# Fitting a minibinder to a MoaD/ThiS family protein

How can a small helical protein grip a surface that mixes prolines and other nonpolar residues with positive charges and exposed backbone? It must cover the greasy parts without leaving polar groups stranded away from water. The target here is a MoaD/ThiS family protein from Acidobacteriota, and the minibinder has 88 residues. Every structure and binding outcome below is computed rather than measured.

Target sequence: MKIFIPTPLRVYADKQDAVQVDAQTVGEALSALTSQHPDLRKHLYSDEGKLRAFVNVYLNDEDVRYLPEKEGTTVSEADSLSIIPSIAGGR

Starting binder sequence: SSAAKVARIKARVAKLAKRAEELIEMAEAIGNDDEEFQGMLEFLRLTLQYLENLLNNGTDAEYLEFTDSDARELQNYFRRSARALAAQ

Modelled complex:
């Protein structure tokens, strides 16, 4: 599946606008992304291993925080993730 | 020509960088400690760093890789950020 990278972070993913990973869940996809591109980890995750405050993740067009299984949501090759910077006060 | 296209992209990148600087100054002046506010500020700072690196060190090829879609992505984020800052 593809994970779309916001423009300012693409330098940390070999200048790719999307990274191809193999994963069965959203959480596995994010883990695979940061394993393939370790320099992204510090921009996406805190030292405690939590997603940073500005990082939202969308499965296709749906915010993962509002899915029943959240990062445990099953994904397929036809799905994509998008890393979306947050805006203060919500959307 | 390629040179003319690169010059137009350079001007657009410079304008985006100036806008990012303005938004960062506004956010810093507000001083909100909320996590989402700090996340927005951090992404604005990453965006400025990216644009400044392109302005200072970018090759013609790297400028040509900065697409209209990339510019629109940043403009949309800046517009949303400006609205959020105005609501403070």
């Amino acid at each position: 599946m593809k994970i779309f990278i916001p423009t300012p972070l693409r330098v940390y993913a070999d200048k790719q606008d999307a990274v191809q990973v193999d994963a069965q869940t959203v959480g596995e996809a994010l883990s695979a992304l940061t394993s393939q591109h370790p320099d992204l980890r510090k921009h996406l995750y805190s030292d405690e291993g939590k997603l940073r405050a500005f990082v939202n993740v969308y499965l296709n067009d749906e915010d993962v925080r509002y899915l029943p299984e959240k990062e445990g949501t099953t994904v397929s090759e036809a799905d994509s993730l998008s890393i979306i910077p947050s805006i203060a006060g919500g959307r | 020509s390629s040179a003319a296209k690169v010059a137009r992209i350079k001007a657009r990148v410079a304008k985006l960088a100036k806008r990012a600087e303005e938004l960062i100054e506004m956010a810093e002046a507000i001083g909100n400690d909320d996590e989402e506010f700090q996340g927005m500020l951090e992404f604005l700072r990453l965006t400025l760093q990216y644009l400044e690196n392109l302005l200072n060190n970018g090759t013609d090829a790297e400028y040509l890789e900065f697409t209209d879609s990339d510019a629109r992505e940043l403009q949309n984020y800046f517009r949303r950020s400006a609205r959020a800052l105005a609501a403070q």

Each candidate is compared with the parent sequence, the best design up to that point. Changes are always in the binder, and the residues they touch belong to the target.

## The nonpolar face

In binder helix 4, Leu74 rests on target Pro8, while Tyr77 covers Pro85 and Ile87 and hydrogen-bonds to the Ser86 backbone. What would you predict for L74N with Y77R? Probably much weaker engagement. No reliable complex emerges, perhaps because both new side chains bring polarity to nonpolar partners.

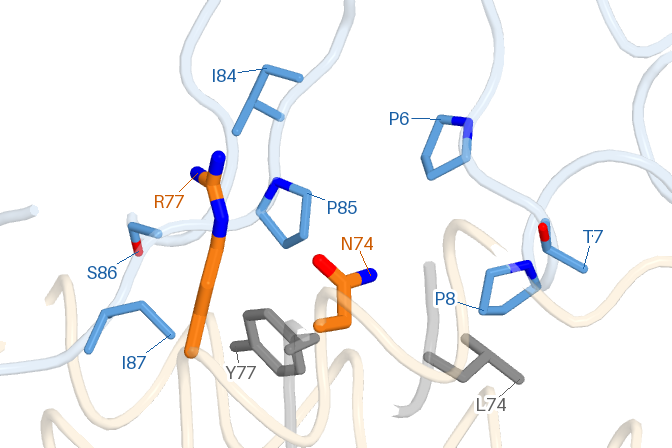
L74N and Y77R laid onto the parent's pose near target Pro8, Pro85 and Ile87, with old side chains gray, new ones orange and target residues blue. The close-ups each come from a single predicted structure, whose polar contacts are dashed; the text follows the consensus of the predictions, so the two can differ.

Phe43, in helix 2, contacts target Pro6, Pro8, Phe54 and Pro85, whereas Ala71 has no steady partner. How do F43M and A71S change affinity? They probably lower it sharply. Met43 trades Pro6 for Leu9, and the binder's contacts with target Ala53 and Ala88 loosen. A flexible chain may brace this patch less well than a ring.

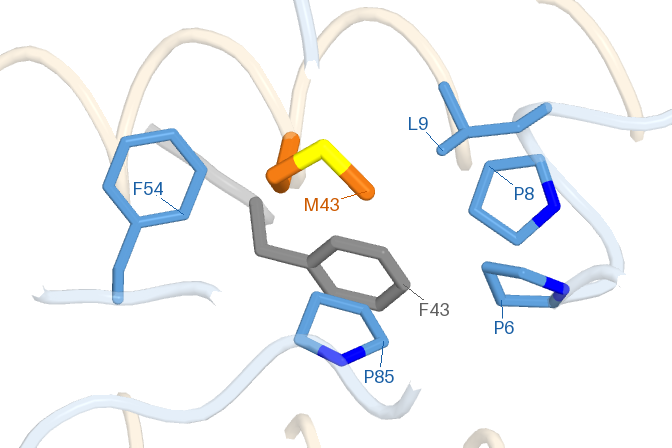
F43M beside target Pro6, Pro8, Leu9, Phe54 and Pro85.

Also in helix 2, Gly39 grazes target Phe54, and Leu46 brushes Pro8, Leu9, His43 and Phe54. Do G39M and L46S damage the interface? Yes, binding likely suffers badly. The model finds no convincing arrangement. Methionine may crowd the space that glycine leaves, or serine may offer too little nonpolar surface.

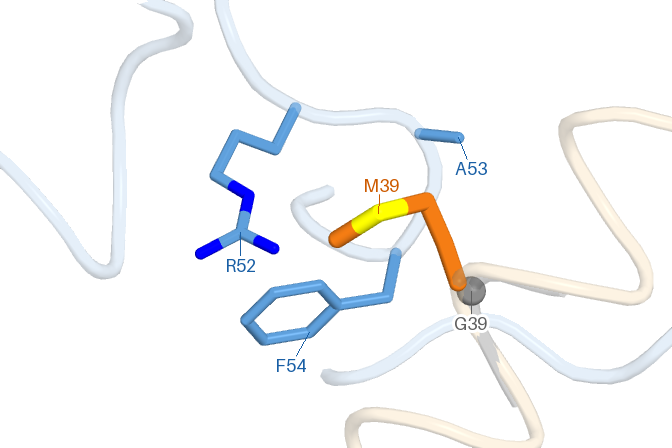
G39M laid onto the parent's pose near target Arg52, Ala53 and Phe54.

Can F43Y with L46T, at two of those same sites around target Pro8, out-bind the parent sequence? Yes, it is predicted to, and both changes carry forward. Tyr43 holds Pro8, Phe54 and Pro85, and Thr46 lightly touches Pro8 and Leu9. Binder Asp70 gains a hydrogen bond to target Thr7, though binder Glu73 loses its salt bridge to Arg10. Keeping a ring while shrinking its neighbor may seat the helix better.

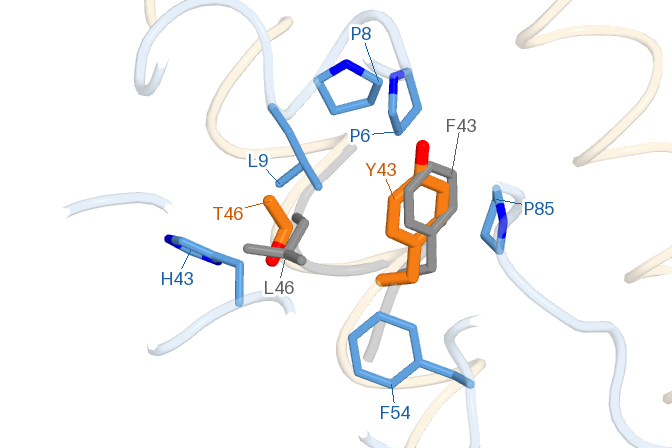
F43Y and L46T among target Pro8, Leu9, His43, Phe54 and Pro85.

## Polar contacts and the rim

In helix 2, Glu42 forms a salt bridge with target Arg52, and Tyr50 lies against Thr7 and Pro8. Will E42S and Y50F strengthen engagement? No, it is expected to weaken. Phe50 keeps both partners but Ser42 hardly reaches Arg52, making the lost charge pair the likelier cause.

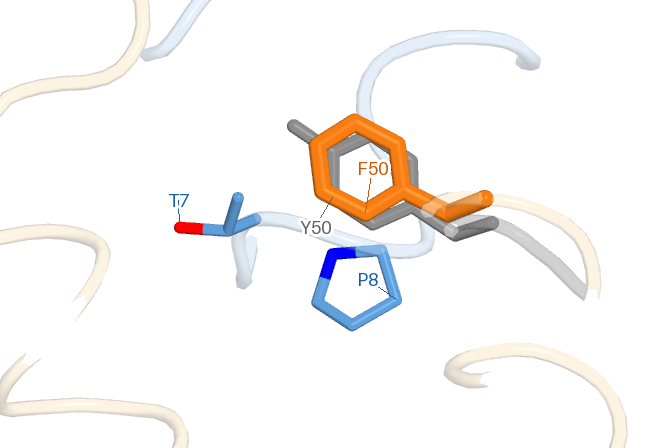
Y50F beside target Thr7 and Pro8.

Tyr50 shares target Thr7 with Glu73 of helix 4, which hydrogen-bonds to its side chain and backbone. What should Y50P with E73D do to engagement? Probably weaken it greatly. No dependable pose is found. Proline tends to disrupt helices, and aspartate has less reach than glutamate.

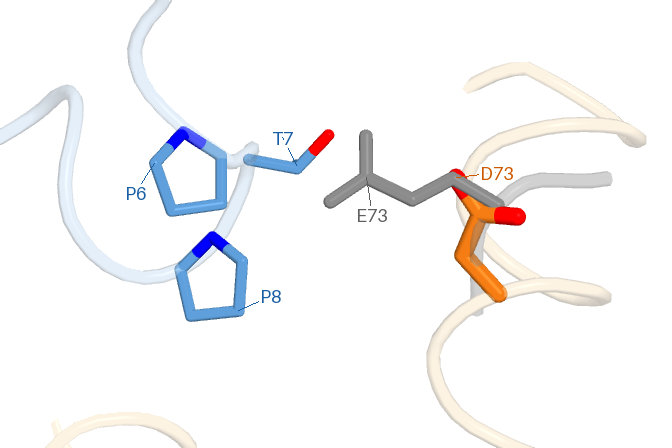
E73D near target Pro6, Thr7 and Pro8.

Asp34, in a binder loop, has no lasting target contact. How does D34Y affect affinity when E73N also replaces the glutamate bonded to target Thr7? The pair probably lowers it. Tyr34 hydrogen-bonds to the Gly90 backbone and leans on Arg91, but Asn73 disengages. A new hold on the target's tail apparently cannot repay that loss.

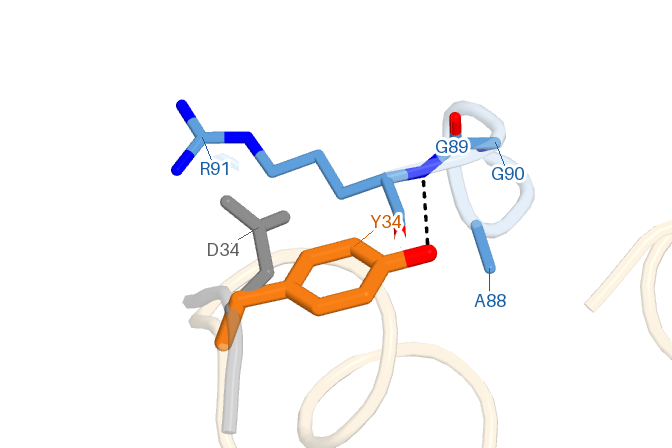
D34Y beside the target's tail, Ala88 to Arg91.

Glu36 in helix 2 touches target Ala88, Glu73 bonds to Thr7, and Arg80 in helix 4 lies along Ile87. Do E36W, E73W and R80W harm the interface? Yes, binding likely suffers severely. No trustworthy complex forms. The bulky rings may not fit, and tryptophan cannot accept hydrogen bonds as glutamate does.

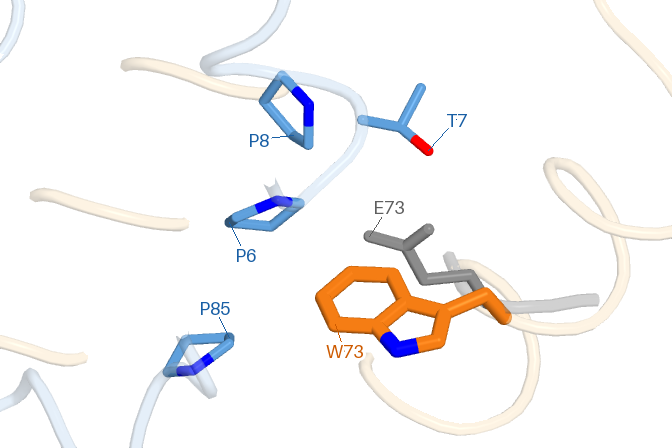
E73W laid onto the parent's pose near target Pro6, Thr7, Pro8 and Pro85.

Asp70 of helix 4 joins Glu73 in bonding to target Thr7 and also pairs with Arg10. Can a candidate with D70N and E73S out-bind its parent? No, it is predicted to fall far short. Asn70 merely touches Thr7, and Ser73 has no steady contact. Losing both carboxylates seems to dismantle this polar anchor.

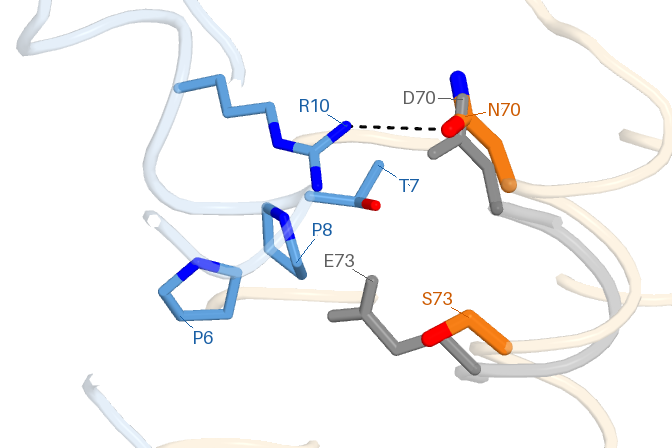
D70N and E73S near target Thr7 and Arg10.

Glu35 of helix 2 rests on target Ala53, Tyr50 on Thr7 and Pro8, and Arg80 on Ile87. Will E35K, Y50M and R80K tighten the grip? No, the model expects a weaker one. Lys80 keeps Ile87, but Lys35 only skims Ala53 and Met50 loses Pro8. A flat ring may suit that proline better.

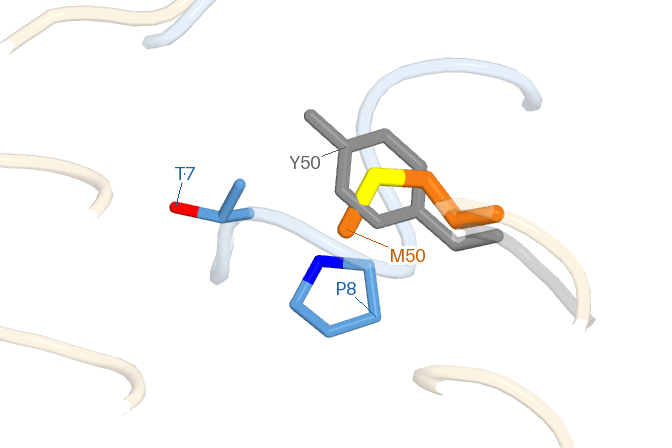
Y50M beside target Thr7 and Pro8.

## The two helices facing the target

Glu36 and Phe37 of helix 2 both touch target Ala88, while Tyr43 spans Pro8, Phe54 and Pro85. What do you predict for E36L, F37D and Y43F? Probably much weaker engagement. Leu36 shifts to Ala53, Asp37 stays by Ala88, and Phe43 loses Phe54. That loss, or a charge replacing the ring at 37, could be responsible.

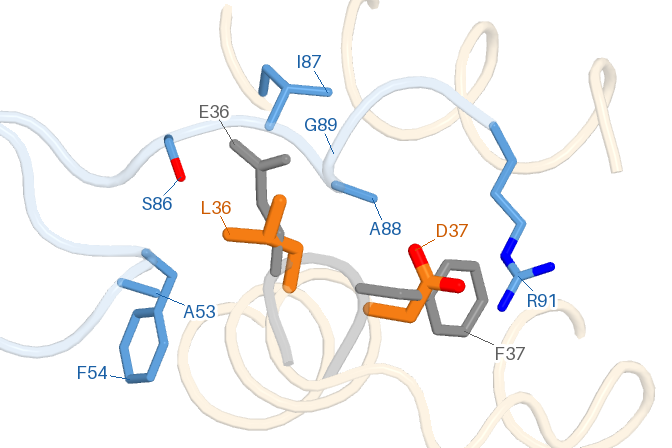
E36L and F37D near target Ala53, Phe54, Ile87 and Ala88.

Phe66 sits in a binder loop without a steady target partner, and Leu74 covers target Pro8. How do F66S and L74D alter affinity? They probably lower it steeply. No credible pose remains. Burying a charge against proline is costly, and losing Phe66 might also unsettle the binder's fold.

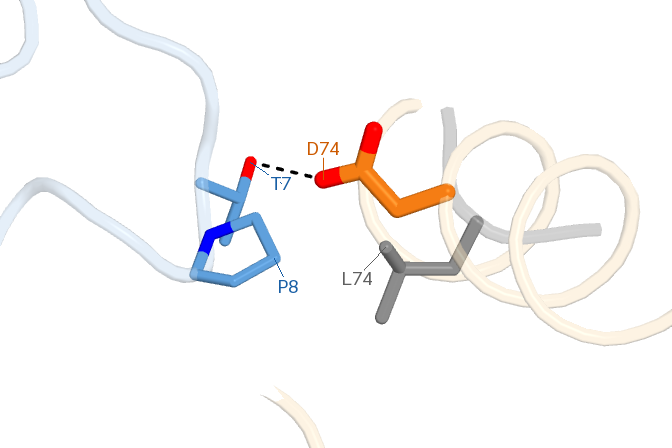
L74D near target Thr7 and Pro8.

Thr46 just reaches target Pro8 and Leu9, while Tyr77 touches Pro85 and Ile87 and bonds to the Ser86 backbone. Do T46V and Y77F damage the interface? No, they likely benefit binding, and both enter the parent sequence. Val46 settles against Pro8, plausibly because a methyl suits proline better than a hydroxyl does. Phe77 only grazes Pro85, so the Ser86 bond appears dispensable. Binder Glu36 and Met40 pick up target Phe54 and Ile87, respectively.

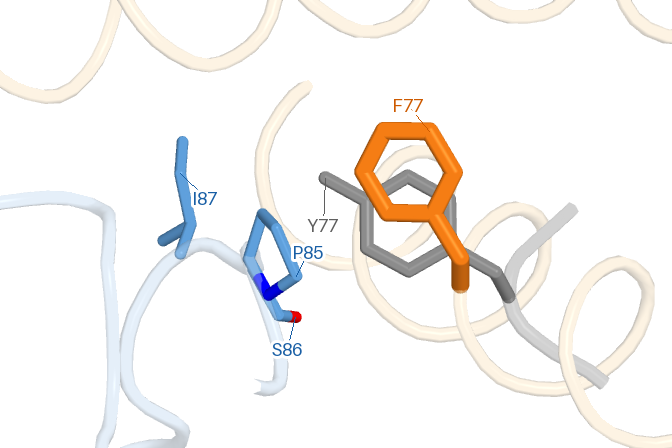
Y77F beside target Pro85, Ser86 and Ile87.

Glu42 pairs with target Arg52, and Glu62 in helix 3 with Lys15. Can E42R with E62Q out-bind the parent? No, the prediction is that it falls short. Arg42 hydrogen-bonds to target His43 and the Lys42 backbone but brings a like charge near Arg52, while Gln62 scarcely meets Lys15. The salt bridges seem worth more than their replacements.

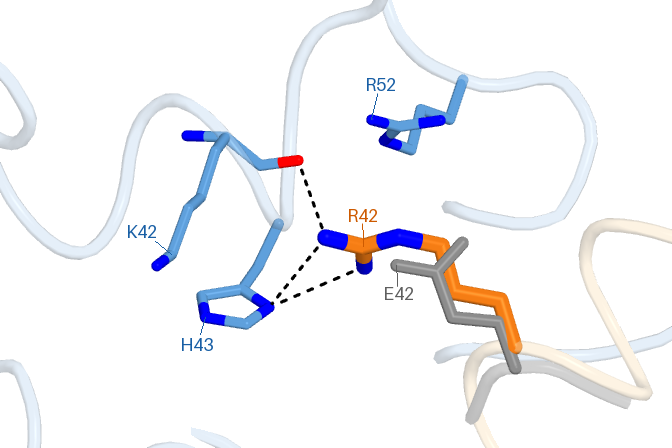
E42R among target Lys42, His43 and Arg52.

Glu36 now touches target Ala53, Phe54 and Ile87 and bonds to the Ala88 backbone, while Val46 sits on Pro8. Will E36L and V46L make engagement stronger? No, it is modelled as weaker. Leu36 contacts Ala53, Phe54 and Ala88, but Leu46 turns to Tyr12 and His43. Binder Tyr50 loses Pro8 and Asp70 loses Thr7, suggesting that the longer side chain at 46 shifts the fit.

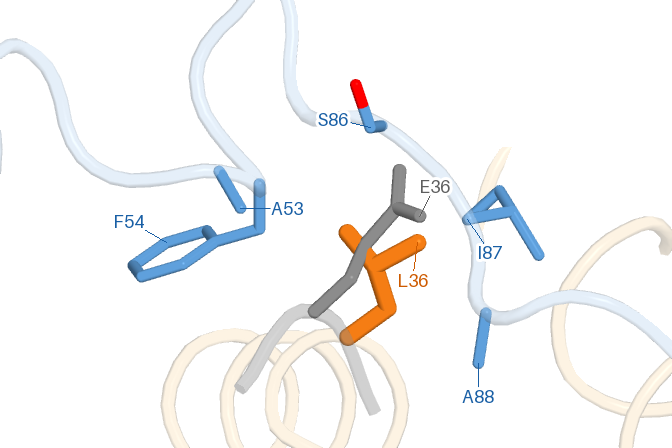
E36L near target Ala53, Phe54, Ile87 and Ala88.

Neither Asn57 in helix 2 nor Ser69 in helix 4 has a steady target contact. What follows if N57R and S69A accompany E36L at that same site by target Ala53 and Phe54? Probably stronger engagement, and all three changes are kept. Leu36 lies against Ala53 and Phe54, and binder Met40 and Phe77 also gather on Phe54. Arg57 and Ala69 remain out of contact but may stabilize their helices, so the credit cannot be divided.

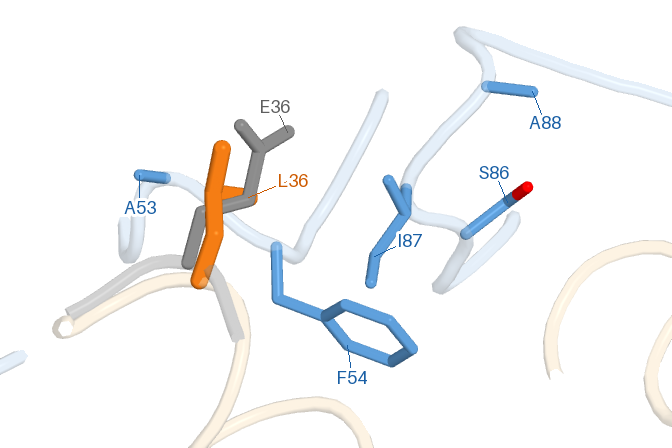
E36L near target Ala53, Phe54, Ser86 and Ile87.

Glu42 still pairs with target Arg52, and Glu73 still bonds to Thr7. How does shortening both, through E42D and E73D, change affinity? It probably lowers it. Asp42 keeps its salt bridge, but Asp73 loses Thr7, implying that length matters more at 73.

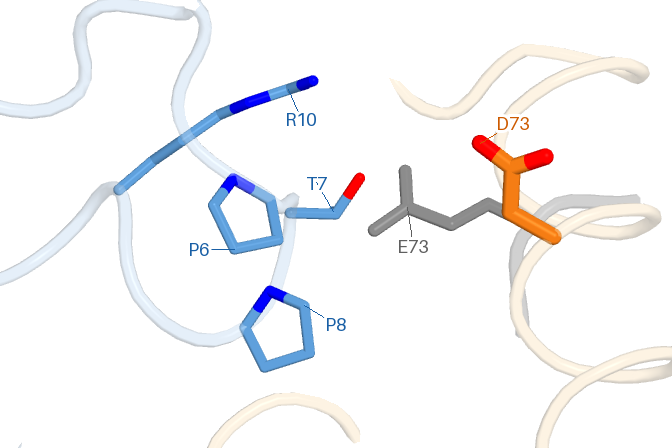
E73D near target Thr7, Pro8 and Arg10.

Val46 touches target Pro8, Asp70 holds Thr7 and Arg10, and Phe77 rests on Phe54. Do V46I, D70Y and F77V hurt the interface? Yes, binding likely suffers greatly. The model cannot place this candidate with confidence. Losing the charge at 70, losing the ring at 77 or adding bulk at 46 could each contribute.

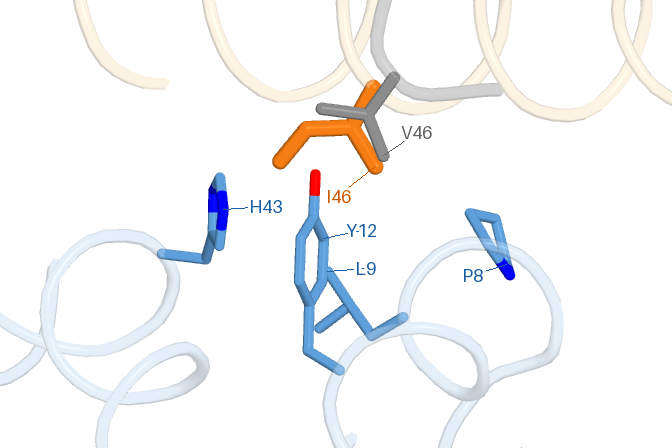
V46I near target Pro8, Leu9, Tyr12 and His43.

## The whole interface

The best design carries E36L, F43Y, L46V, N57R, S69A and Y77F relative to the start. Its modelled interface is confident, and it is predicted to bind far better than the starting sequence.

Final binder sequence: SSAAKVARIKARVAKLAKRAEELIEMAEAIGNDDELFQGMLEYLRVTLQYLENLLNRGTDAEYLEFTDADARELQNFFRRSARALAAQ

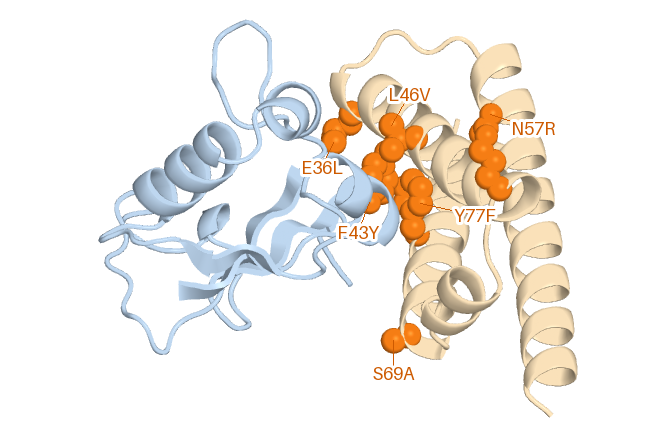
The final complex, with the target pale blue, the binder pale orange and side chains that differ from the start as orange spheres.

So what does this target want? The predictions favor nonpolar cover for target Pro8, from an aromatic ring at binder position 43, a compact valine at 46, tyrosine at 50 and leucine at 74. Target Phe54 takes a second cluster, made of binder Leu36, Met40, Tyr43 and Phe77.

Around these patches, the predictions favor acids. Binder Asp70 and the full reach of Glu73 hold target Thr7, while Asp70, Glu42 and Glu62 pair with target Arg10, Arg52 and Lys15, respectively. They disfavor polar residues at 74, extra bulk at 39 or 46, proline at 50, a positive charge facing target Arg52 and every replacement tried for Glu73. Since the changes always come in groups, each of these preferences is an inference.